Mutating a nanobody against anaerobic ribonucleoside-triphosphate reductase-activating protein

Target, the bacterial activating protein: MLMLSGIEPESIVDGAGIRYVIFTQGCPHNCPGCHNPQTHPFSGGAPADIPAILAELKEDPLLKGVTFSGGEPFCQAVELAELAKQIHRELPRLDITVYSGYTLEQLQQMQTPGVQELLKEADWLIDGKFLLEQRDLTLRFRGSRNQRIIDLRGPEPKIVE

Starting binder, a 115-residue nanobody (VHH): QVQLQESGGGLVQPGGSLRLSCAASGSISNIFQMGWYRQPPGKQREWVATIQITGSILYADSVKGRFAISRDNAKNTVYLQMNDLKPEDTAVYYCNALDEYGDSWGQGTQVTVSS

The site is made largely of target loops, which supply Pro28, His29, Phe42, Tyr102, Lys129 and the stretch from Met110 to Pro113. Helices add residues such as Cys75, Glu79, Gln106 and Gln109. Numbering runs sequentially along each chain and follows no antibody scheme.

At the start, the binder's CDR1 sets Phe32 against target Pro28, Phe42 and Cys75, while Ile53 and Thr54 in CDR2 also meet Phe42. CDR3 reaches from target Pro28 and His29 across to the Met110 loop, which the binder's framework also touches through Tyr37, Trp47 and Trp105.

All structures and binding outcomes here are computed predictions, with nothing measured. Each mutant is made from, and compared with, the best design so far, called the template.

1. With F32V on the binder, predicted affinity increases relative to the starting design. Phe32 lies against target Pro28, Phe42 and Cys75, whereas valine reaches only Pro28 and Phe42. Binder Gln52 also loses its hydrogen bond to the backbone of target Cys75. Lost contacts hardly explain a gain, though a compact hydrophobic side chain may fit this patch more comfortably than a ring. F32V is carried forward.

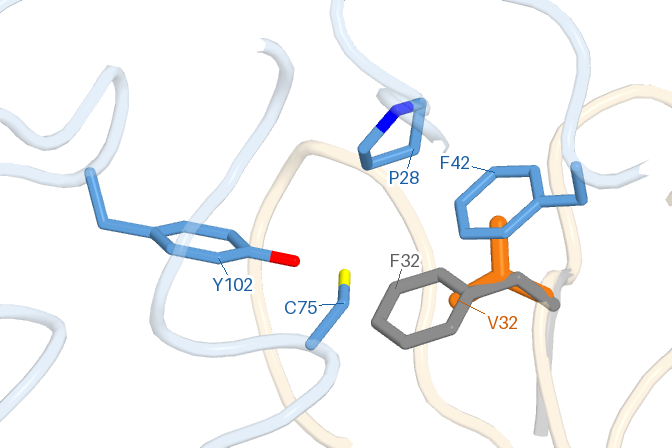
F32V beside target Pro28, Phe42, Cys75 and Tyr102, with the old side chain in gray, the new one in orange and target residues in blue. Dashes in these pictures mark polar contacts in a single prediction; the text counts only contacts that most of the models share.

2. The V32Y mutant's engagement with the target is predicted to fade. Tyrosine keeps the contacts with target Pro28 and Phe42, reaches Cys75 again and adds a hydrogen bond to target Tyr102. Even the bond from binder Gln52 to the Cys75 backbone returns. Both aromatic residues make more contacts than valine and still fare worse, which suggests that bulk here has a cost the extra contacts do not repay. The template keeps Val32.

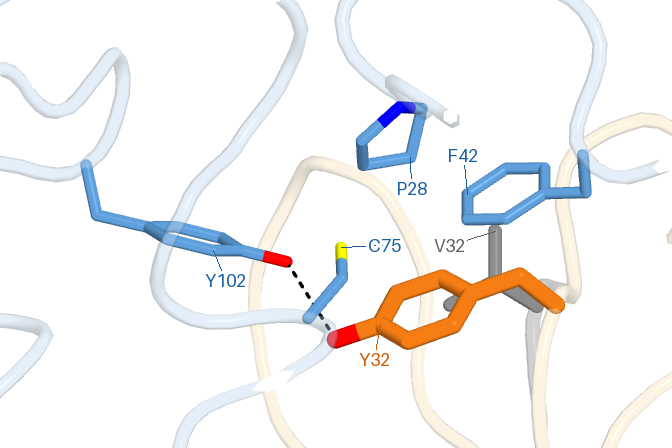
V32Y with target Pro28, Phe42, Cys75 and Tyr102.

3. In the presence of D103A, modelled binding appears greatly diminished. Asp103, in CDR3, rests against target Met110 and hydrogen bonds to Thr112 and the backbone of Gln111. Alanine has no polar side chain to do this with and makes no lasting contact. A new hydrogen bond from the backbone of binder Tyr101 to target Gln106 does not compensate, so the carboxylate probably acts as an anchor on the Met110 loop.

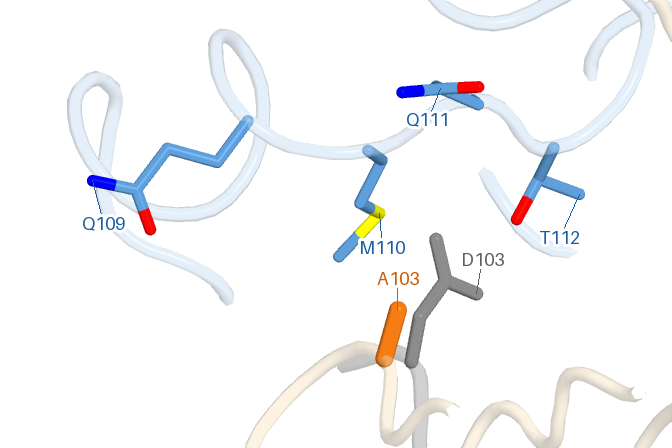
D103A with target Gln109, Met110, Gln111 and Thr112.

4. In silico, D103L should lower affinity for the target sharply. Leucine branches like aspartate and could in principle suit target Met110, but its side chain cannot replace the hydrogen bonds to Gln111 and Thr112. The mutant cannot be placed reliably on the target, so there are no new contacts to interpret. The likely lesson is that hydrophobic bulk is a poor substitute for those bonds.

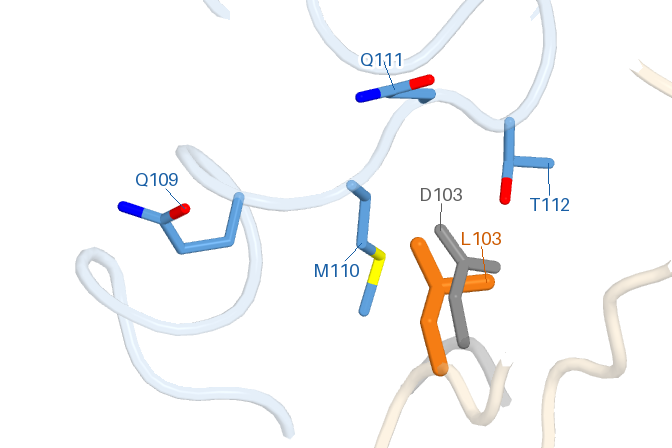
D103L and the target stretch from Gln109 to Thr112.

5. As for D103N, the binder is predicted to end up binding worse. Asparagine is nearly the shape of aspartate but neutral. It keeps the hydrogen bond to target Thr112, while losing the bond to the Gln111 backbone and the contact with Met110. The backbone of binder Tyr101 again picks up target Gln106. The drop is milder than with alanine or leucine, consistent with an amide doing part of the carboxylate's job. Asp103 stays in the template.

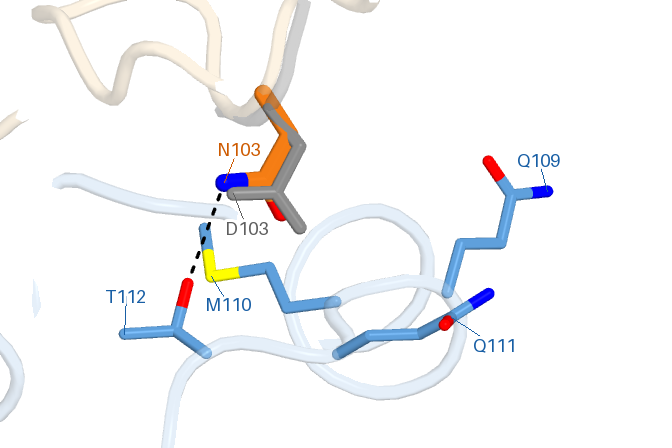
D103N alongside target Gln109, Met110, Gln111 and Thr112.

6. With G102P on the binder, predicted affinity falls far below that of the template. Gly102 in CDR3 only grazes target Tyr102 and Met110, and the proline mutant has no dependable bound arrangement. Glycine allows backbone angles that proline's ring forbids, so the mutation may distort the loop right beside binder Asp103. A residue can evidently matter while making very little contact, and Gly102 is retained.

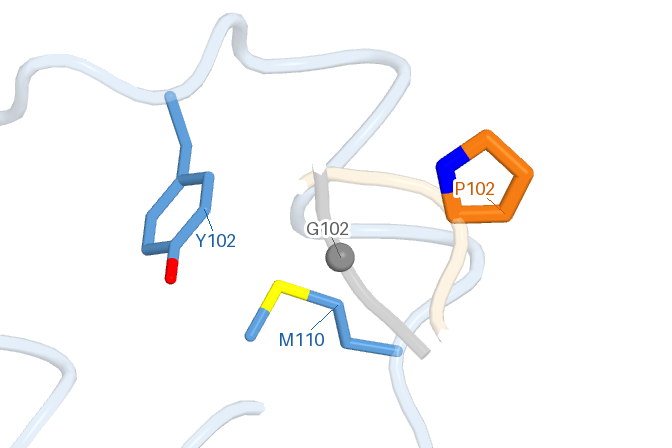
G102P laid onto the template's pose, with target Tyr102 and Met110.

7. The D99G mutant's engagement with the target is expected to weaken. This CDR3 residue hydrogen bonds to target Tyr102 through its backbone, and glycine preserves that bond. The contacts change next door, where binder Glu100 leaves target Pro28 and settles against Lys129 in a salt bridge. Aspartate may help hold the loop in shape where glycine loosens it, and the new charge pair does not rescue the mutant. Asp99 remains.

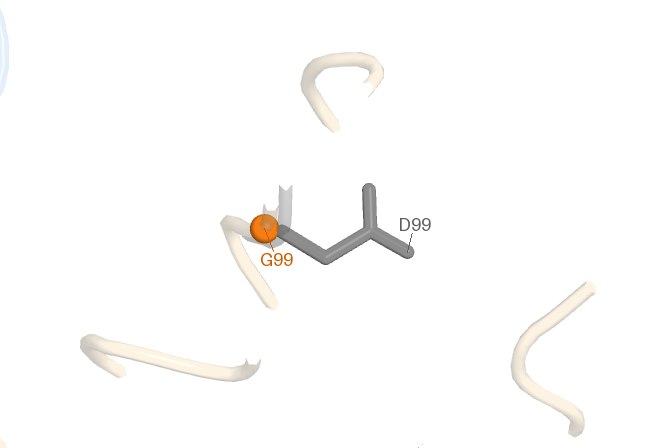
D99G, with no target residue near enough to be drawn.

8. In the presence of Q52R and Y101H together, predicted binding appears greatly enhanced. In CDR2, Gln52 only brushes target Cys75, while the longer, positively charged arginine forms a salt bridge with target Glu79. In CDR3, Tyr101 has marginal contact with target Tyr102, Gln106 and Lys129, while His101 hydrogen bonds to Gln106 through its backbone. Binder Val32 also gains contact with target Cys75. The salt bridge is an attractive explanation, but the mutations arrive together and neither can take the credit alone. Both enter the template.

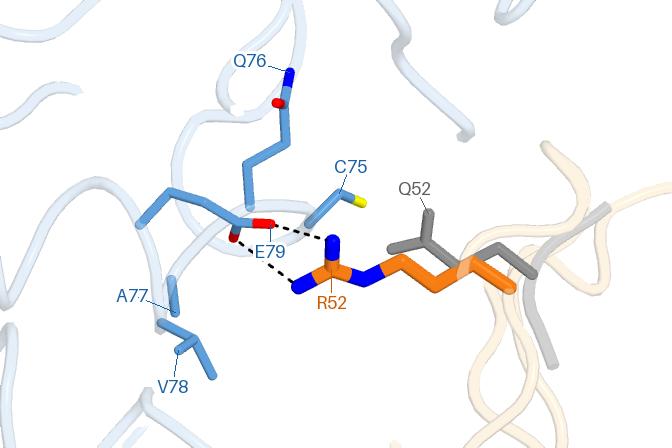
Q52R with target Cys75, Gln76, Ala77, Val78 and Glu79.

9. In silico, R52P should lower affinity for the target by a wide margin. Proline loses the salt bridge to target Glu79 and finds no stable contact of its own. Binder His101 also loses its bond to target Gln106, although binder Thr54 gains one to the backbone of target Phe42. This fits an important role for the arginine, but proline may also disturb the CDR2 backbone, so it is not a clean test of charge. The template keeps Arg52.

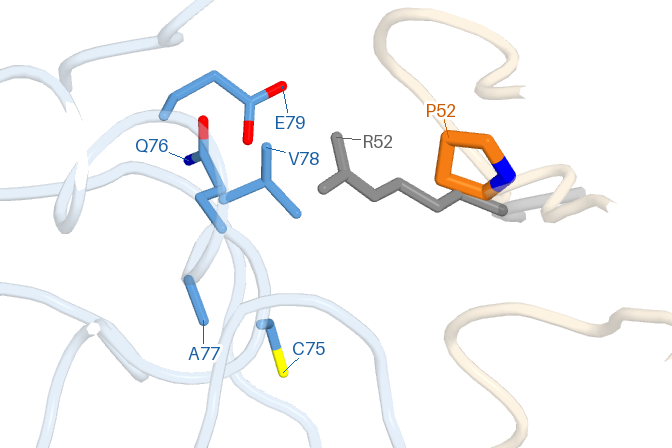
R52P and the target stretch from Cys75 to Glu79.

10. As for E100Q, the binder is predicted to bind about as well as before. Glutamine lies against target Pro28 and His29 just as glutamate does. Its backbone gains a hydrogen bond to target Lys129, while binder His101 loses its bond to target Gln106. The negative charge at this CDR3 position seems dispensable, perhaps because the side chain mainly supplies packing. The mutation is not carried forward.

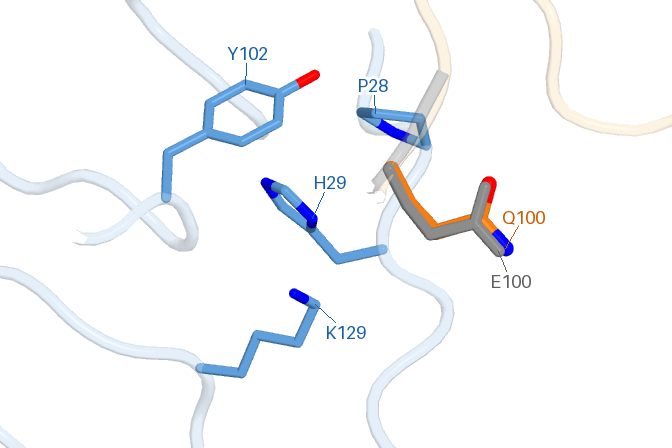
E100Q with target Pro28, His29, Tyr102 and Lys129.

11. With D103F on the binder, computed affinity decreases steeply relative to the template. In this template, Asp103 contacts target Met110 and hydrogen bonds to the Gln111 backbone. Phenylalanine leans on target Gln109 and Met110 but gives up that bond, and a new backbone bond from binder Glu100 to target Lys129 does not make up for it. Even a ring that finds a surface to rest on seems unable to replace the polar grip.

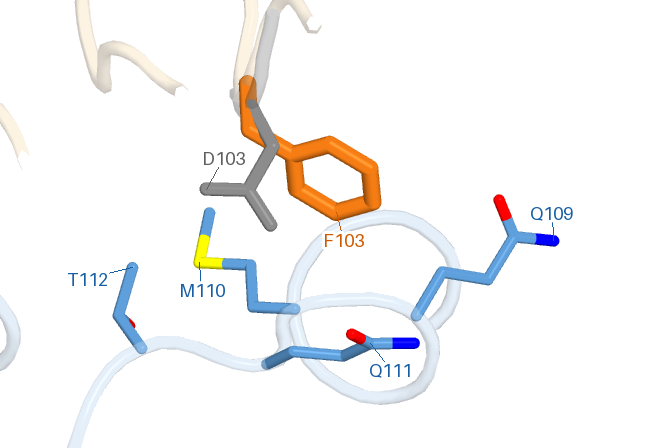
D103F with target Gln109, Met110, Gln111 and Thr112.

12. The D103E mutant's engagement with the target is predicted to intensify. Glutamate keeps the charge, the contact with target Met110 and the bond to the Gln111 backbone. It adds packing against Gln111 and hydrogen bonds to both the backbone and side chain of Thr112. Elsewhere, binder Glu100 gains a backbone bond to target Lys129 and leaves His29, and binder Leu98 loses touch with target Thr112. The extra methylene probably lets the carboxylate reach the loop's hydrogen bond donors more easily. D103E joins the template.

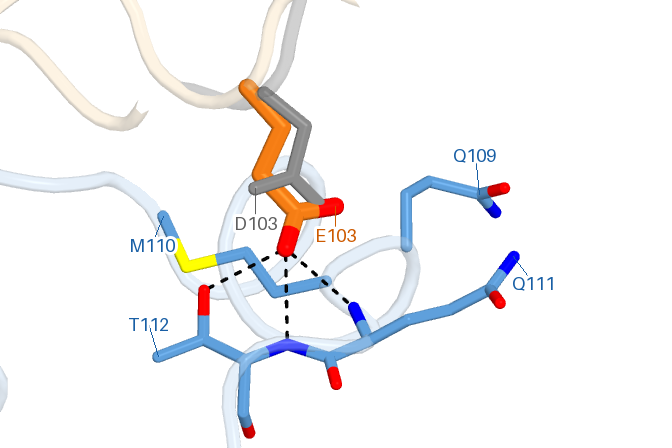
D103E beside target Gln109, Met110, Gln111 and Thr112.

13. In the presence of L98P, modelled binding appears severely diminished. Leu98, near the start of CDR3, makes a hydrophobic contact with target Met110, and proline touches Thr112 instead. Binder Glu100 also comes away from target Pro28, and binder Glu103 no longer packs against target Gln111. These scattered losses suggest that proline both removes a useful side chain and shifts the loop. Leu98 is kept.

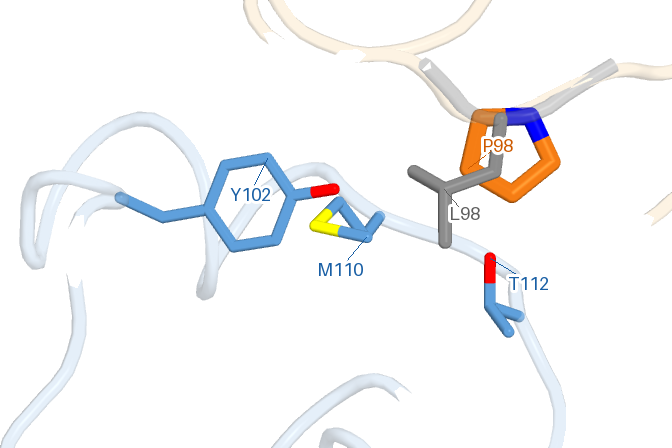
L98P with target Tyr102, Met110 and Thr112.

14. In silico, E103V should lower affinity for the target. Valine loses glutamate's hydrogen bonds to target Gln111 and Thr112 and only skims Met110 and Thr112. Binder Trp105 also loses target Gln111, while binder Leu98 gains contact with target Tyr102. The direction matches the other nonpolar residues tried here. The drop is less severe, on a different template, and the contacts do not clearly say why. Glu103 stays.

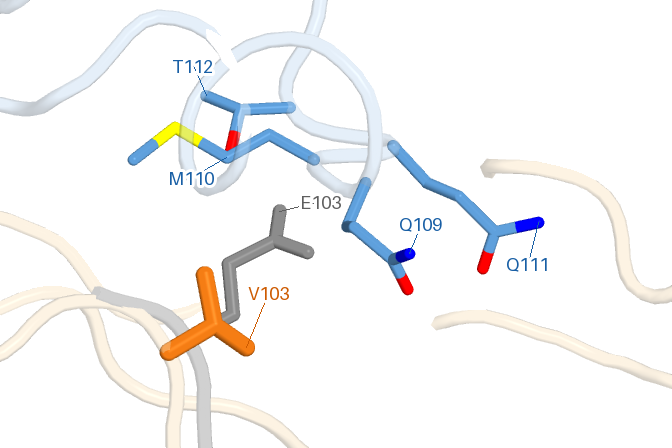
E103V and target residues Gln109 through Thr112.

15. As for L98K, the binder is expected to end up binding far worse. Lysine keeps leucine's contact with target Met110, adds Tyr102 and Thr112, and hydrogen bonds to the backbone of target Phe74. Binder Tyr37 gains a bond to the backbone of target Thr112, and binder Glu103 now packs against that residue too. The contacts alone do not explain the loss. One plausible reason is that burying a charged amine in a partly hydrophobic spot costs more in lost hydration than the new contacts return. The mutation is dropped.

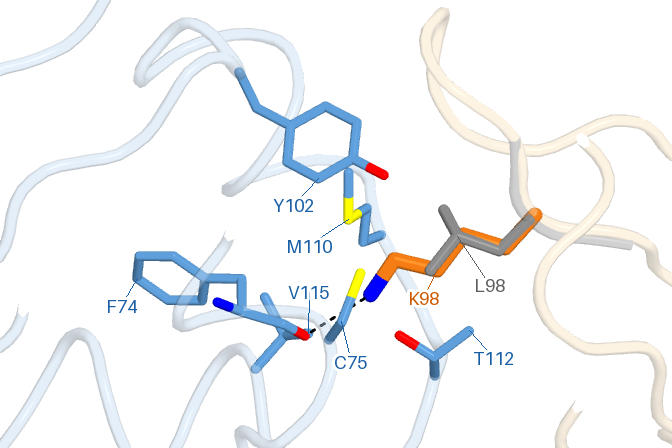
L98K with target Phe74, Cys75, Tyr102, Met110, Thr112 and Val115.

The best design overall is mutant 12, which carries F32V, Q52R, Y101H and D103E. It is predicted to bind far better than the starting nanobody, and its interface is modelled with confidence.

Final binder: QVQLQESGGGLVQPGGSLRLSCAASGSISNIVQMGWYRQPPGKQREWVATIRITGSILYADSVKGRFAISRDNAKNTVYLQMNDLKPEDTAVYYCNALDEHGESWGQGTQVTVSS

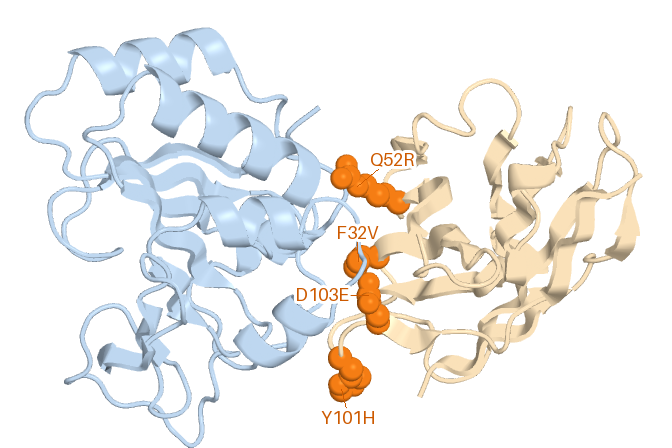
The whole final complex, with the target in pale blue, the binder in pale orange and the side chains that differ from the start as orange spheres.

For this target, the predictions favor a carboxylate at binder position 103, facing target Gln111 and Thr112. Glutamate does best, aspartate comes next, and the neutral amide and every nonpolar residue tried lose ground. They also favor Arg52 opposite target Glu79, together with His101 near target Gln106, though the share due to each is unresolved. The hydrophobic contacts are best served by a compact valine at binder position 32, against target Pro28, Phe42 and Cys75, and by leucine at position 98, against target Met110.

Around these, binder Ile53 and Thr54 cover target Phe42, framework residues Tyr37, Arg45 and Trp105 hold target Gln111, and binder Trp47 meets target Pro113, all untested by mutation. Binder position 100 accepts glutamate or glutamine. The predictions argue against an aromatic ring at 32, lysine at 98, glycine at 99 and proline at 52, 98 or 102, even where such a mutation brings new contacts.